The site on this UPF0033 domain protein from a Poribacteria bacterium mixes aromatic and aliphatic side chains with charged ones. An antibody Fv must cover the greasy surface without stranding polar groups away from water. All structures and effects here are computed, with outcomes reflecting how a modelled interface is rated rather than any measurement.

Target: MRIKQEEEEESRRKTRRSRPARKPKVVKETKPVEEIVDSLDLKGVACPFNYVQAKVRLETMDIGQLLEVTIDDGEPIENVPKSLTNDGHEIVDTKKVGKHYRLTVRKGE

Starting Fv: VH: EVQLVESGGGLVKPGGSLKLSCAASGFTISDYFMSWVRQTPEKRLEWVAMISQSGGSTYYPDSVKGRFTISRDNAKNTLYLQMSSLRSEDTAMYYCARFEILGTQDYWGQGTLVTVSA VL: DIQMTQSPASQSASLGESVTITCLASQTIRTALAWYQQKPGKSPQLLIYAANKLVDGVPSRFSGSGSGTKFSFKISSLQAEDFVSYYCQQLLQPPLTFGGGTKLEIK

Predicted complex (target, then binder):
Amino acid sequence: MRIKQEEEEESRRKTRRSRPARKPKVVKETKPVEEIVDSLDLKGVACPFNYVQAKVRLETMDIGQLLEVTIDDGEPIENVPKSLTNDGHEIVDTKKVGKHYRLTVRKGE
Amino acid sequence: EVQLVESGGGLVKPGGSLKLSCAASGFTISDYFMSWVRQTPEKRLEWVAMISQSGGSTYYPDSVKGRFTISRDNAKNTLYLQMSSLRSEDTAMYYCARFEILGTQDYWGQGTLVTVSA
Amino acid sequence: DIQMTQSPASQSASLGESVTITCLASQTIRTALAWYQQKPGKSPQLLIYAANKLVDGVPSRFSGSGSGTKFSFKISSLQAEDFVSYYCQQLLQPPLTFGGGTKLEIK
């Protein structure tokens, strides 16, 4: 499965409007926390559509957040982790659960 | 300079068989999922098959499952659609298309006409 | 199966006007939606992917929006070459269903 890179290039080049200084929010000191913000059950979802669902969810997440994704053995486990890594995300854990796999994916830049 | 050229369409009687070919140039077919999409005389677009890069996985809607077989010969840079047990409702222009996930079917051929008529 | 209901089936408009075409999905497809243009006698051409991403080289008067179940495709400042047919397609899961199409005709 080969992913067209046009969307990623355009997103990186999307103009960031530099706004005049605003009153900063009072923010407590926080360190980035790796948290699982959602879990996608993609058992039975064929390639490449399992990847599509994961990608569109990841696009709404903050960098460093974690997404759990459950996929089937076979083409899904062979292709989905590779495709997500090619997008710049990180597969931080892979567990075999019965006849399927649970991935933990860190949103990358 | 990506090109996809379908061939093998024609007139066939109900219950007959036909094999379509799609010759690709300007890119390496083995890097992509490939698909067949048909357009009926009423201008409806219907996806009818998809195949993984290696050919290890194939996908069909219920309307053609068991009657149509998508295949590829990566060494010849060519995609195929074997159609059997053809019905009048299979009459359509058949396009092959490169399937780019977020770009969808980003390149299409010009089509080959299949007419199923008694 | 995910049903895609595209409206209107046909639309008349004048040069320079704007038009909006809508696709409704029977269940959420998140942003997995594409828009195609088809000129008479030609195969469809991809204009927009991922609901709102414009293919390089497509004029900026074309735009897409929406997520979930409701999606819109807009052409601003219609040009003569825009009076052709348009289709949406959902790509979240098989079968990869298309909308029924919209034929855009010049008044």
């Amino acid at each position: 499965m080969r992913i067209k890179q046009e969307e990623e290039e355009e997103s990186r080049r999307k103009t960031r409007r530099s706004r005049p200084a605003r009153k900063p929010k009072v923010v407590k000191e926080t360190k980035p926390v790796e948290e699982i913000v959602d879990s996608l059950d993609l058992k039975g979802v064929a390639c490449p559509f399992n990847y599509v669902q994961a990608k569109v969810r990841l696009e709404t997440m903050d960098i460093g957040q974690l997404l759990e994704v459950t996929i089937d053995d076979g083409e899904p486990i062979e292709n989905v982790p590779k495709s997500l890594t090619n997008d710049g995300h990180e597969i931080v854990d892979t567990k075999k659960v019965g006849k399927h796999y649970r991935l933990t994916v860190r949103k990358g830049e | 300079e990506v090109q996809l050229v379908e061939s093998g369409g024609g007139l066939v009687k109900p219950g007959g068989s036909l094999k379509l070919s799609c010759a690709a140039s300007g890119f390496t077919i083995s890097d992509y999922f490939m698909s067949w999409v048909r357009q009926t005389p009423e201008k409806r677009l219907e996806w009818v098959a998809m195949i993984s890069q290696s050919g290890g996985s194939t996908y069909y809607p219920d309307s053609v499952k068991g009657r149509f077989t998508i295949s590829r010969d990566n060494a010849k840079n060519t995609l195929y659609l074997q159609m059997s047990s053809l019905r009048s409702e299979d009459t359509a222009m058949y396009y092959c298309a490169r399937f780019e996930i977020l770009g969808t079917q980003d390149y299409w051929g010009q089509g080959t006409l299949v007419t199923v008529s008694a | 199966d995910i049903q895609m209901t595209q409206s209107p089936a046909s639309q008349s408009a004048s040069l320079g006007e704007s038009v909006t075409i809508t696709c409704l999905a029977s269940q959420t497809i998140r942003t997995a939606l594409a828009w195609y243009q088809q000129k008479p006698g030609k195969s469809p051409q991809l204009l927009i992917y991922a609901a709102n991403k414009l293919v390089d080289g497509v004029p900026s008067r074309f735009s897409g929006s929406g997520s979930g179940t409701k999606f819109s495709f807009k052409i601003s400042s219609l040009q003569a070459e825009d009076f052709v047919s348009y289709y949406c397609q959902q790509l979240l899961q098989p079968p990869l269903t298309f909308g029924g199409g919209t034929k855009l005709e010049i008044k």

HC and LC mark the antibody's heavy and light chains, each numbered sequentially. Unmarked residues belong to the target.

## Mutant 1

HC Gln53 packs against Met1 and hydrogen-bonds to its backbone, HC Ser57 bonds to Glu75, LC Leu96 touches Phe49, and LC Leu54 has no steady partner. What does HC Q53F+S57R with LC L54I+L96M do?

Result: Predicted affinity falls, and the starting design remains the working design. No reliable binding pose emerges. Lost hydrogen bonds may contribute, but no single change can be blamed.

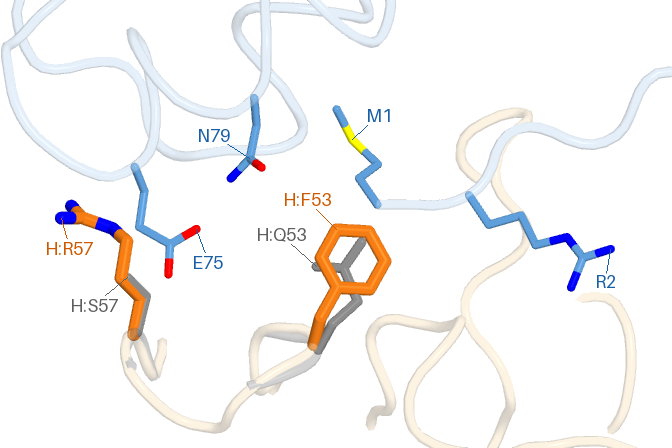
HC Q53F+S57R overlaid on the earlier pose near Met1 and Glu75, with old side chains gray, new ones orange and target residues blue. Only one of the repeated predictions is pictured each time, with dashes for its possible hydrogen bonds; the discussion ignores those that don't recur across predictions.

## Mutant 2

HC Tyr59 rests on Ala46 and hydrogen-bonds to the Cys47 backbone. How does HC Y59W compare?

Result: The change is predicted to be harmful and is dropped. The pose becomes uncertain; tryptophan is bulkier and lacks the hydroxyl that probably anchors this loop.

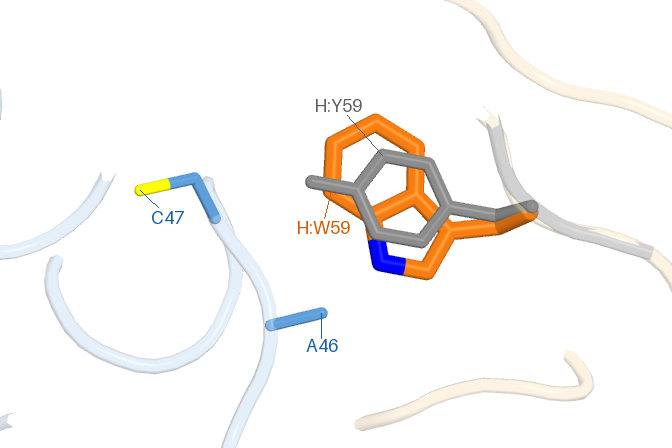
HC Y59W overlaid on the earlier pose beside Ala46 and Cys47.

## Mutant 3

LC Leu91 only grazes Phe49 and Val52. What follows from LC L91D?

Result: This poorer predicted binder is discarded. It has no dependable pose, perhaps because a carboxylate is costly to bury beside nonpolar residues.

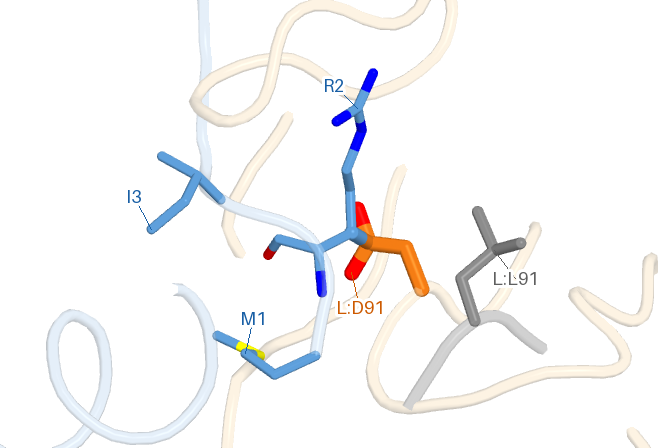
LC L91D, shown with Met1, Arg2 and Ile3.

## Mutant 4

HC Phe33 contacts Met1 and Pro48, HC Ile101 brushes Ile3, and HC Gly103 and LC Asn52 have no steady contacts. How does HC F33Y+I101P+G103I with LC N52S fare?

Result: Predicted affinity rises, making this the working design. HC Tyr33 keeps only Pro48, HC Pro101 packs against Pro48 and Tyr51, and the other two new residues make no steady contact. Salt bridges form from LC Arg30 to Asp38 and LC Lys53 to Glu59. Proline may stiffen its loop in a useful shape, though the credit cannot be divided.

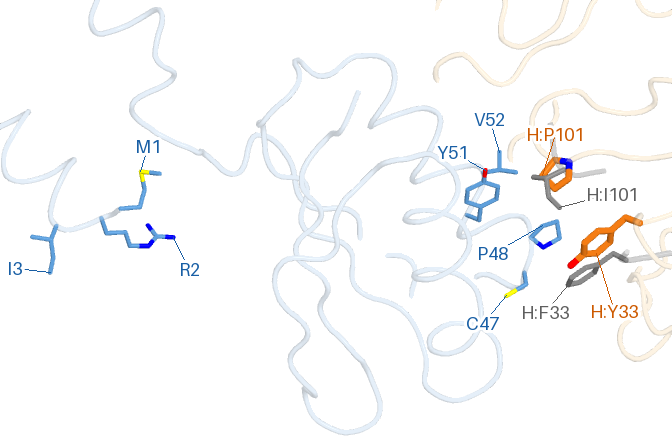
HC I101P+F33Y with Met1, Ile3, Pro48 and Tyr51.

## Mutant 5

LC Leu92 lies against Gln53. What is the effect of LC L92F?

Result: The mutant is expected to be a stronger binder and is kept. LC Phe92 covers both Gln53 and Val56, and its backbone hydrogen-bonds to Gln53. The broad ring probably spans more of this helix face.

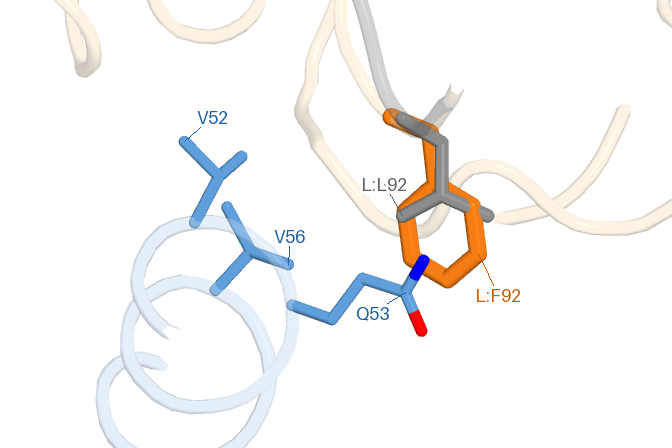
LC L92F beside Val52, Gln53 and Val56.

## Mutant 6

LC Leu91 still sits at the margin of Phe49 and Val52. What about LC L91V?

Result: The change is predicted to be helpful and is carried forward. Valine touches the same residues just as lightly, and HC Ser57 loses its bond to Glu75, so the contacts do not explain the gain.

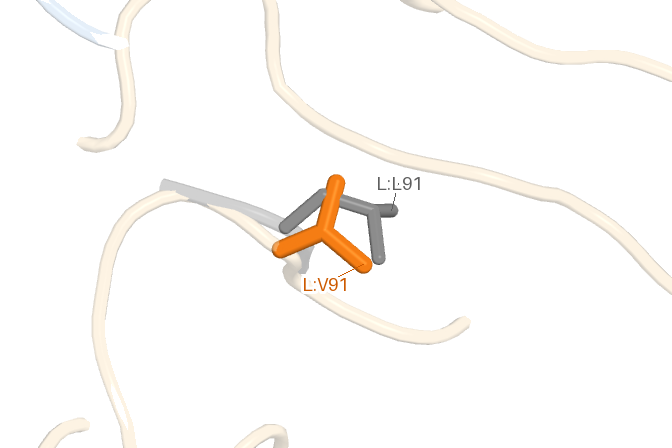
LC L91V, with no target residue near enough to draw.

## Mutant 7

LC Arg30 pairs with Asp38 and packs against Val56 and the like-charged Arg57. LC Gln93 skims Phe49 and Gln53, while HC Gly55 has no steady partner. Where does HC G55S with LC R30Y+Q93N land?

Result: It scores about level with the working design, which stays. In a shifted pose, HC Ser55 bonds to Glu75, LC Asn93 bonds to Gln53, LC Tyr30 covers Val56, Arg57 and Thr60, and HC Tyr33 reaches Cys47. The salt bridges to Asp38 and Glu59 vanish, so gains and losses may cancel.

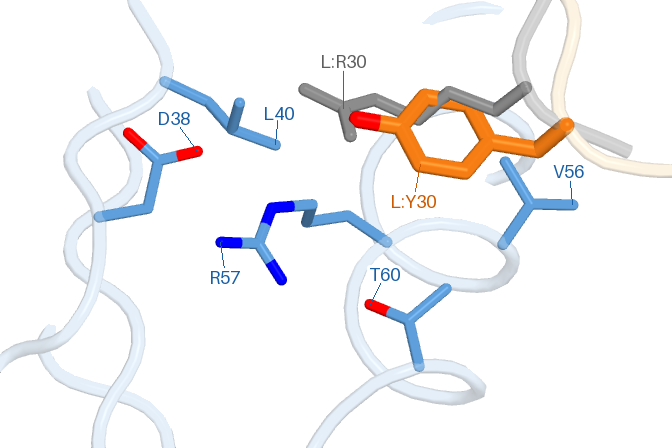
LC R30Y with Asp38, Val56, Arg57 and Thr60.

## Mutant 8

HC Tyr59 holds Ala46 and Cys47, HC Phe99 grazes Pro48 and Phe49, and LC Phe92 spans Gln53 and Val56. What happens with HC Y59E+F99S and LC F92V?

Result: Predicted affinity falls sharply, and the mutant is set aside. The pose moves: HC Glu59 loses the Cys47 bond, HC Ser99 makes no steady contact, LC Val92 retains only Gln53 packing, and the Asp38 salt bridge breaks. Removing three rings probably costs more than new packing on Pro48 repays.

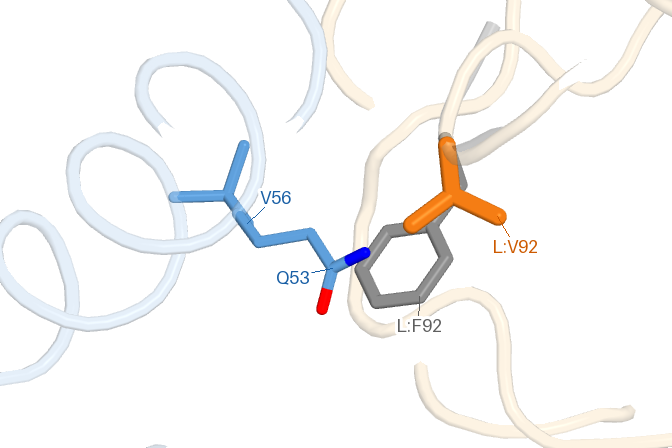
LC F92V beside Gln53 and Val56.

## Mutant 9

HC Tyr33 sits on Pro48, HC Met50 on Phe49, and HC Tyr59 on Ala46 and Cys47. How does HC Y33M+M50R+Y59W perform?

Result: It is a far poorer predicted binder, with no trustworthy pose, and is dropped. HC Y59W was already unfavorable alone, and a charge against Phe49 may add to the cost.

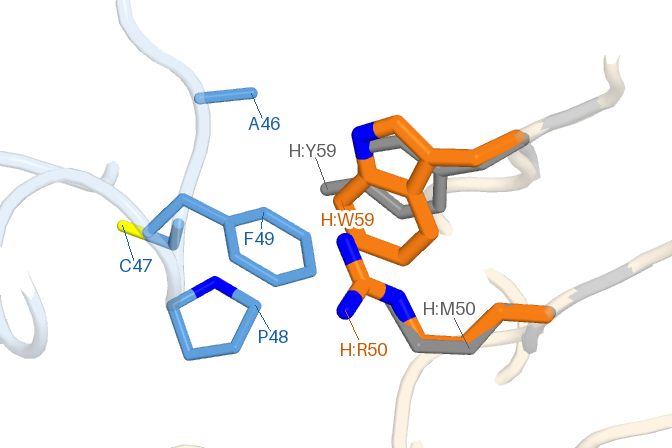
HC Y59W+M50R overlaid on the earlier pose near Ala46, Cys47, Pro48 and Phe49.

## Mutant 10

HC Phe99 brushes Pro48 and Phe49, LC Gln93 brushes Phe49 and Gln53, and LC Pro94 packs against Phe49. What does HC F99Y with LC Q93N+P94L bring?

Result: This mutant scores above the working design and replaces it. HC Tyr99 and LC Leu94 both pack against Phe49, while LC Asn93 stays peripheral. HC Ser57 regains Glu75, and HC Leu102 reaches Val52. Fuller enclosure of Phe49 is a plausible cause, though no change is isolated.

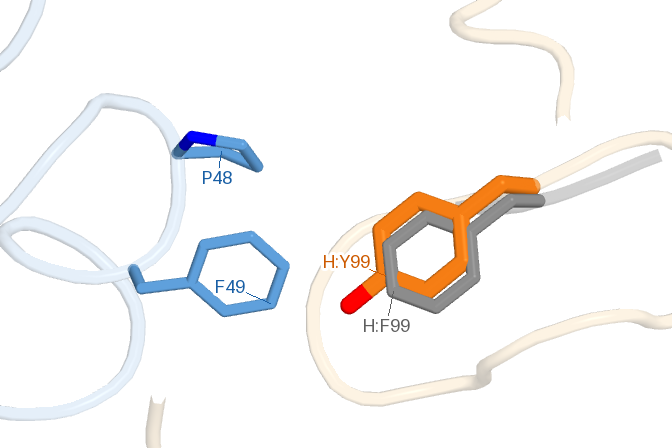
HC F99Y with Pro48 and Phe49.

## Mutant 11

HC Tyr33 touches Pro48, HC Ser57 bonds to Glu75, HC Tyr99 meets Phe49, and HC Tyr32 has no steady partner. What comes of HC Y32W+Y33R+S57G+Y99I?

Result: Much weaker binding is expected, so nothing is kept. The model finds no convincing pose, possibly because ring packing and a hydrogen bond are removed together.

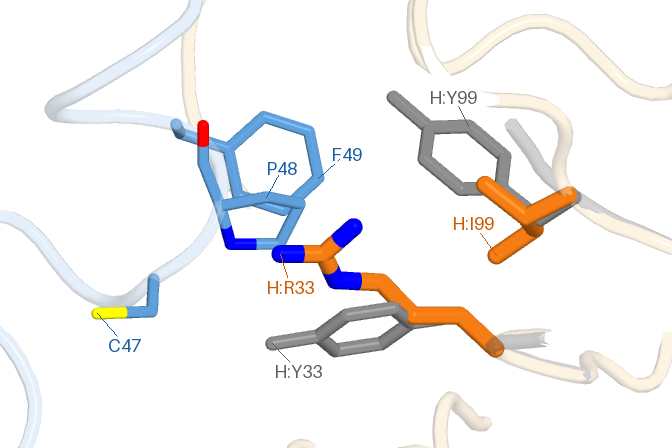
HC Y33R+Y99I overlaid on the earlier pose near Cys47, Pro48 and Phe49.

## Mutant 12

HC Asp106 has no lasting target contact. Does HC D106Q matter?

Result: The change is predicted to be harmless but is not adopted. Glutamine likewise finds no partner, and HC Leu102 slips off Val52 at no evident cost.

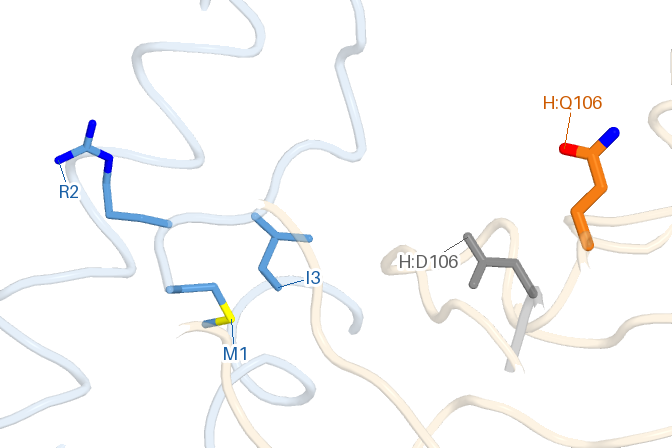
HC D106Q with Met1, Arg2 and Ile3.

## Mutant 13

HC Tyr33 packs against Pro48. What does HC Y33M do alone?

Result: The mutant scores below the working design, so tyrosine stays. Methionine still reaches Pro48, but a flat aromatic face probably suits the proline ring better than a flexible chain does.

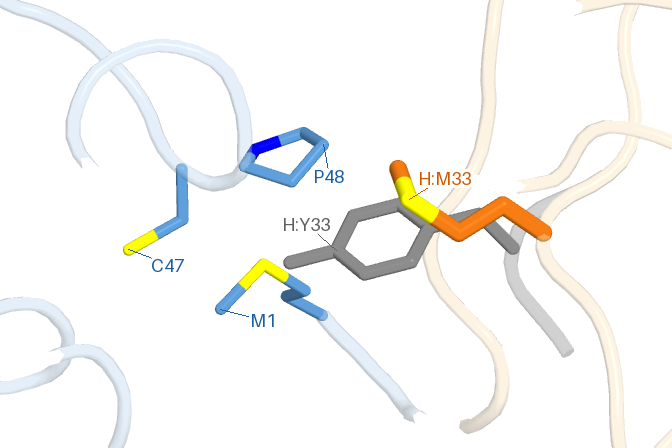
HC Y33M with Met1, Cys47 and Pro48.

## Mutant 14

LC Phe92 covers Gln53 and Val56. How does LC F92M compare?

Result: Predicted affinity falls, and phenylalanine is retained. Methionine preserves the Gln53 packing and backbone bond but misses Val56, suggesting that this contact underlies the ring's advantage.

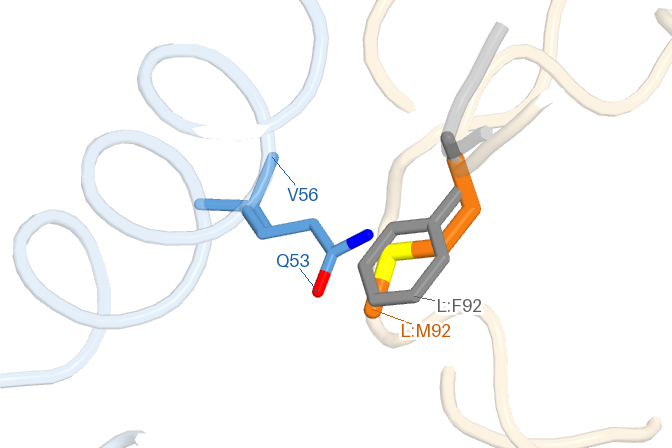
LC F92M beside Gln53 and Val56.

## Mutant 15

HC Glu100, which initially touched Ile3, now has no steady partner. What does the charge reversal HC E100K do?

Result: Predicted affinity is about unchanged, as is the working design. Lysine also makes no steady contact, which probably explains the indifference to charge.

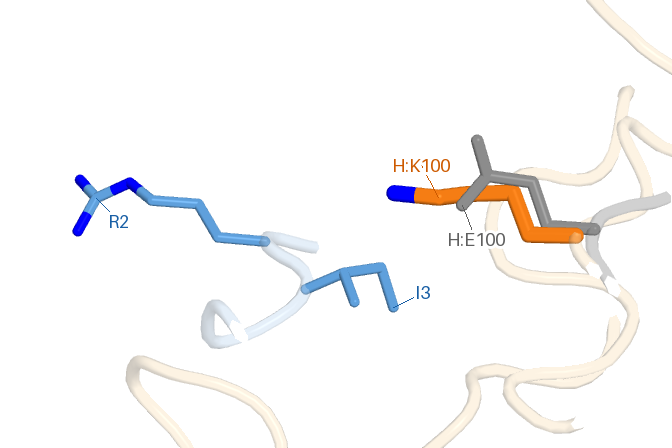
HC E100K with Arg2 and Ile3.

## Mutant 16

HC Tyr59 holds Ala46 and Cys47, LC Phe92 covers Gln53 and Val56, and LC Asp56 has no steady contact. How does HC Y59H with LC D56G+F92N fare?

Result: The combination is predicted to be very harmful and is dropped. HC His59 only skims its loop, LC Asn92 keeps Gln53 but loses Val56, and LC Gly56 grazes Ile3. The Asp38 salt bridge also breaks. These losses likely add up.

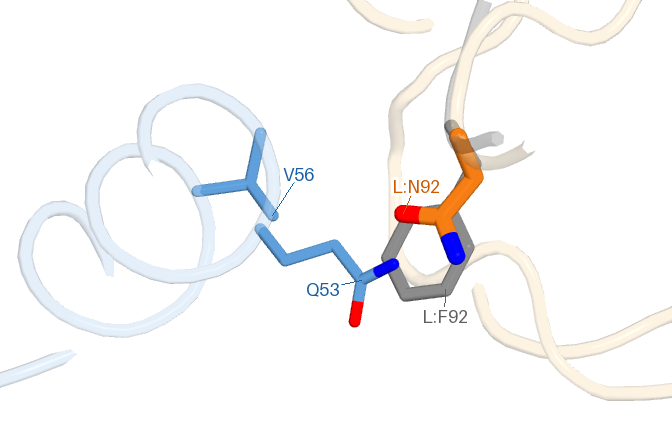
LC F92N beside Gln53 and Val56.

## What the predictions favor

Mutant 10 is the best overall, a far better predicted binder than the start, with a confidently modelled interface. It carries HC F33Y+F99Y+I101P+G103I and LC N52S+L91V+L92F+Q93N+P94L.

Final Fv: VH: EVQLVESGGGLVKPGGSLKLSCAASGFTISDYYMSWVRQTPEKRLEWVAMISQSGGSTYYPDSVKGRFTISRDNAKNTLYLQMSSLRSEDTAMYYCARYEPLITQDYWGQGTLVTVSA VL: DIQMTQSPASQSASLGESVTITCLASQTIRTALAWYQQKPGKSPQLLIYAASKLVDGVPSRFSGSGSGTKFSFKISSLQAEDFVSYYCQQVFNLPLTFGGGTKLEIK

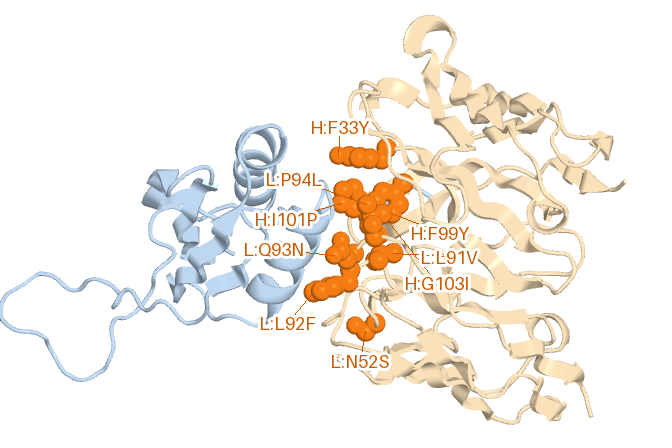
The final complex, with the target pale blue, the binder pale orange and side chains that differ from the start as orange spheres.

The predictions favor a nonpolar enclosure for Phe49, built from HC Met50, HC Tyr99, LC Leu94 and LC Leu96. Pro48 is best met by rings, HC Tyr33 and HC Pro101, while HC Leu102 covers Val52, Lys55 and Val56. The clearest single-position preferences are tyrosine at HC 59 for the Cys47 backbone, phenylalanine at LC 92 to span Gln53 and Val56, and a small nonpolar residue at LC 91.

Around this core, HC Ser57 bonds to Glu75, and LC Arg30 and LC Lys53 pair with Asp38 and Glu59, although these polar contacts appear exchangeable. HC 100 and HC 106 tolerate the charge changes tried. The predictions argue against placing charge beside Pro48 and Phe49, enlarging HC Tyr59 to tryptophan, or trading the rings at HC 33 and LC 92 for flexible side chains.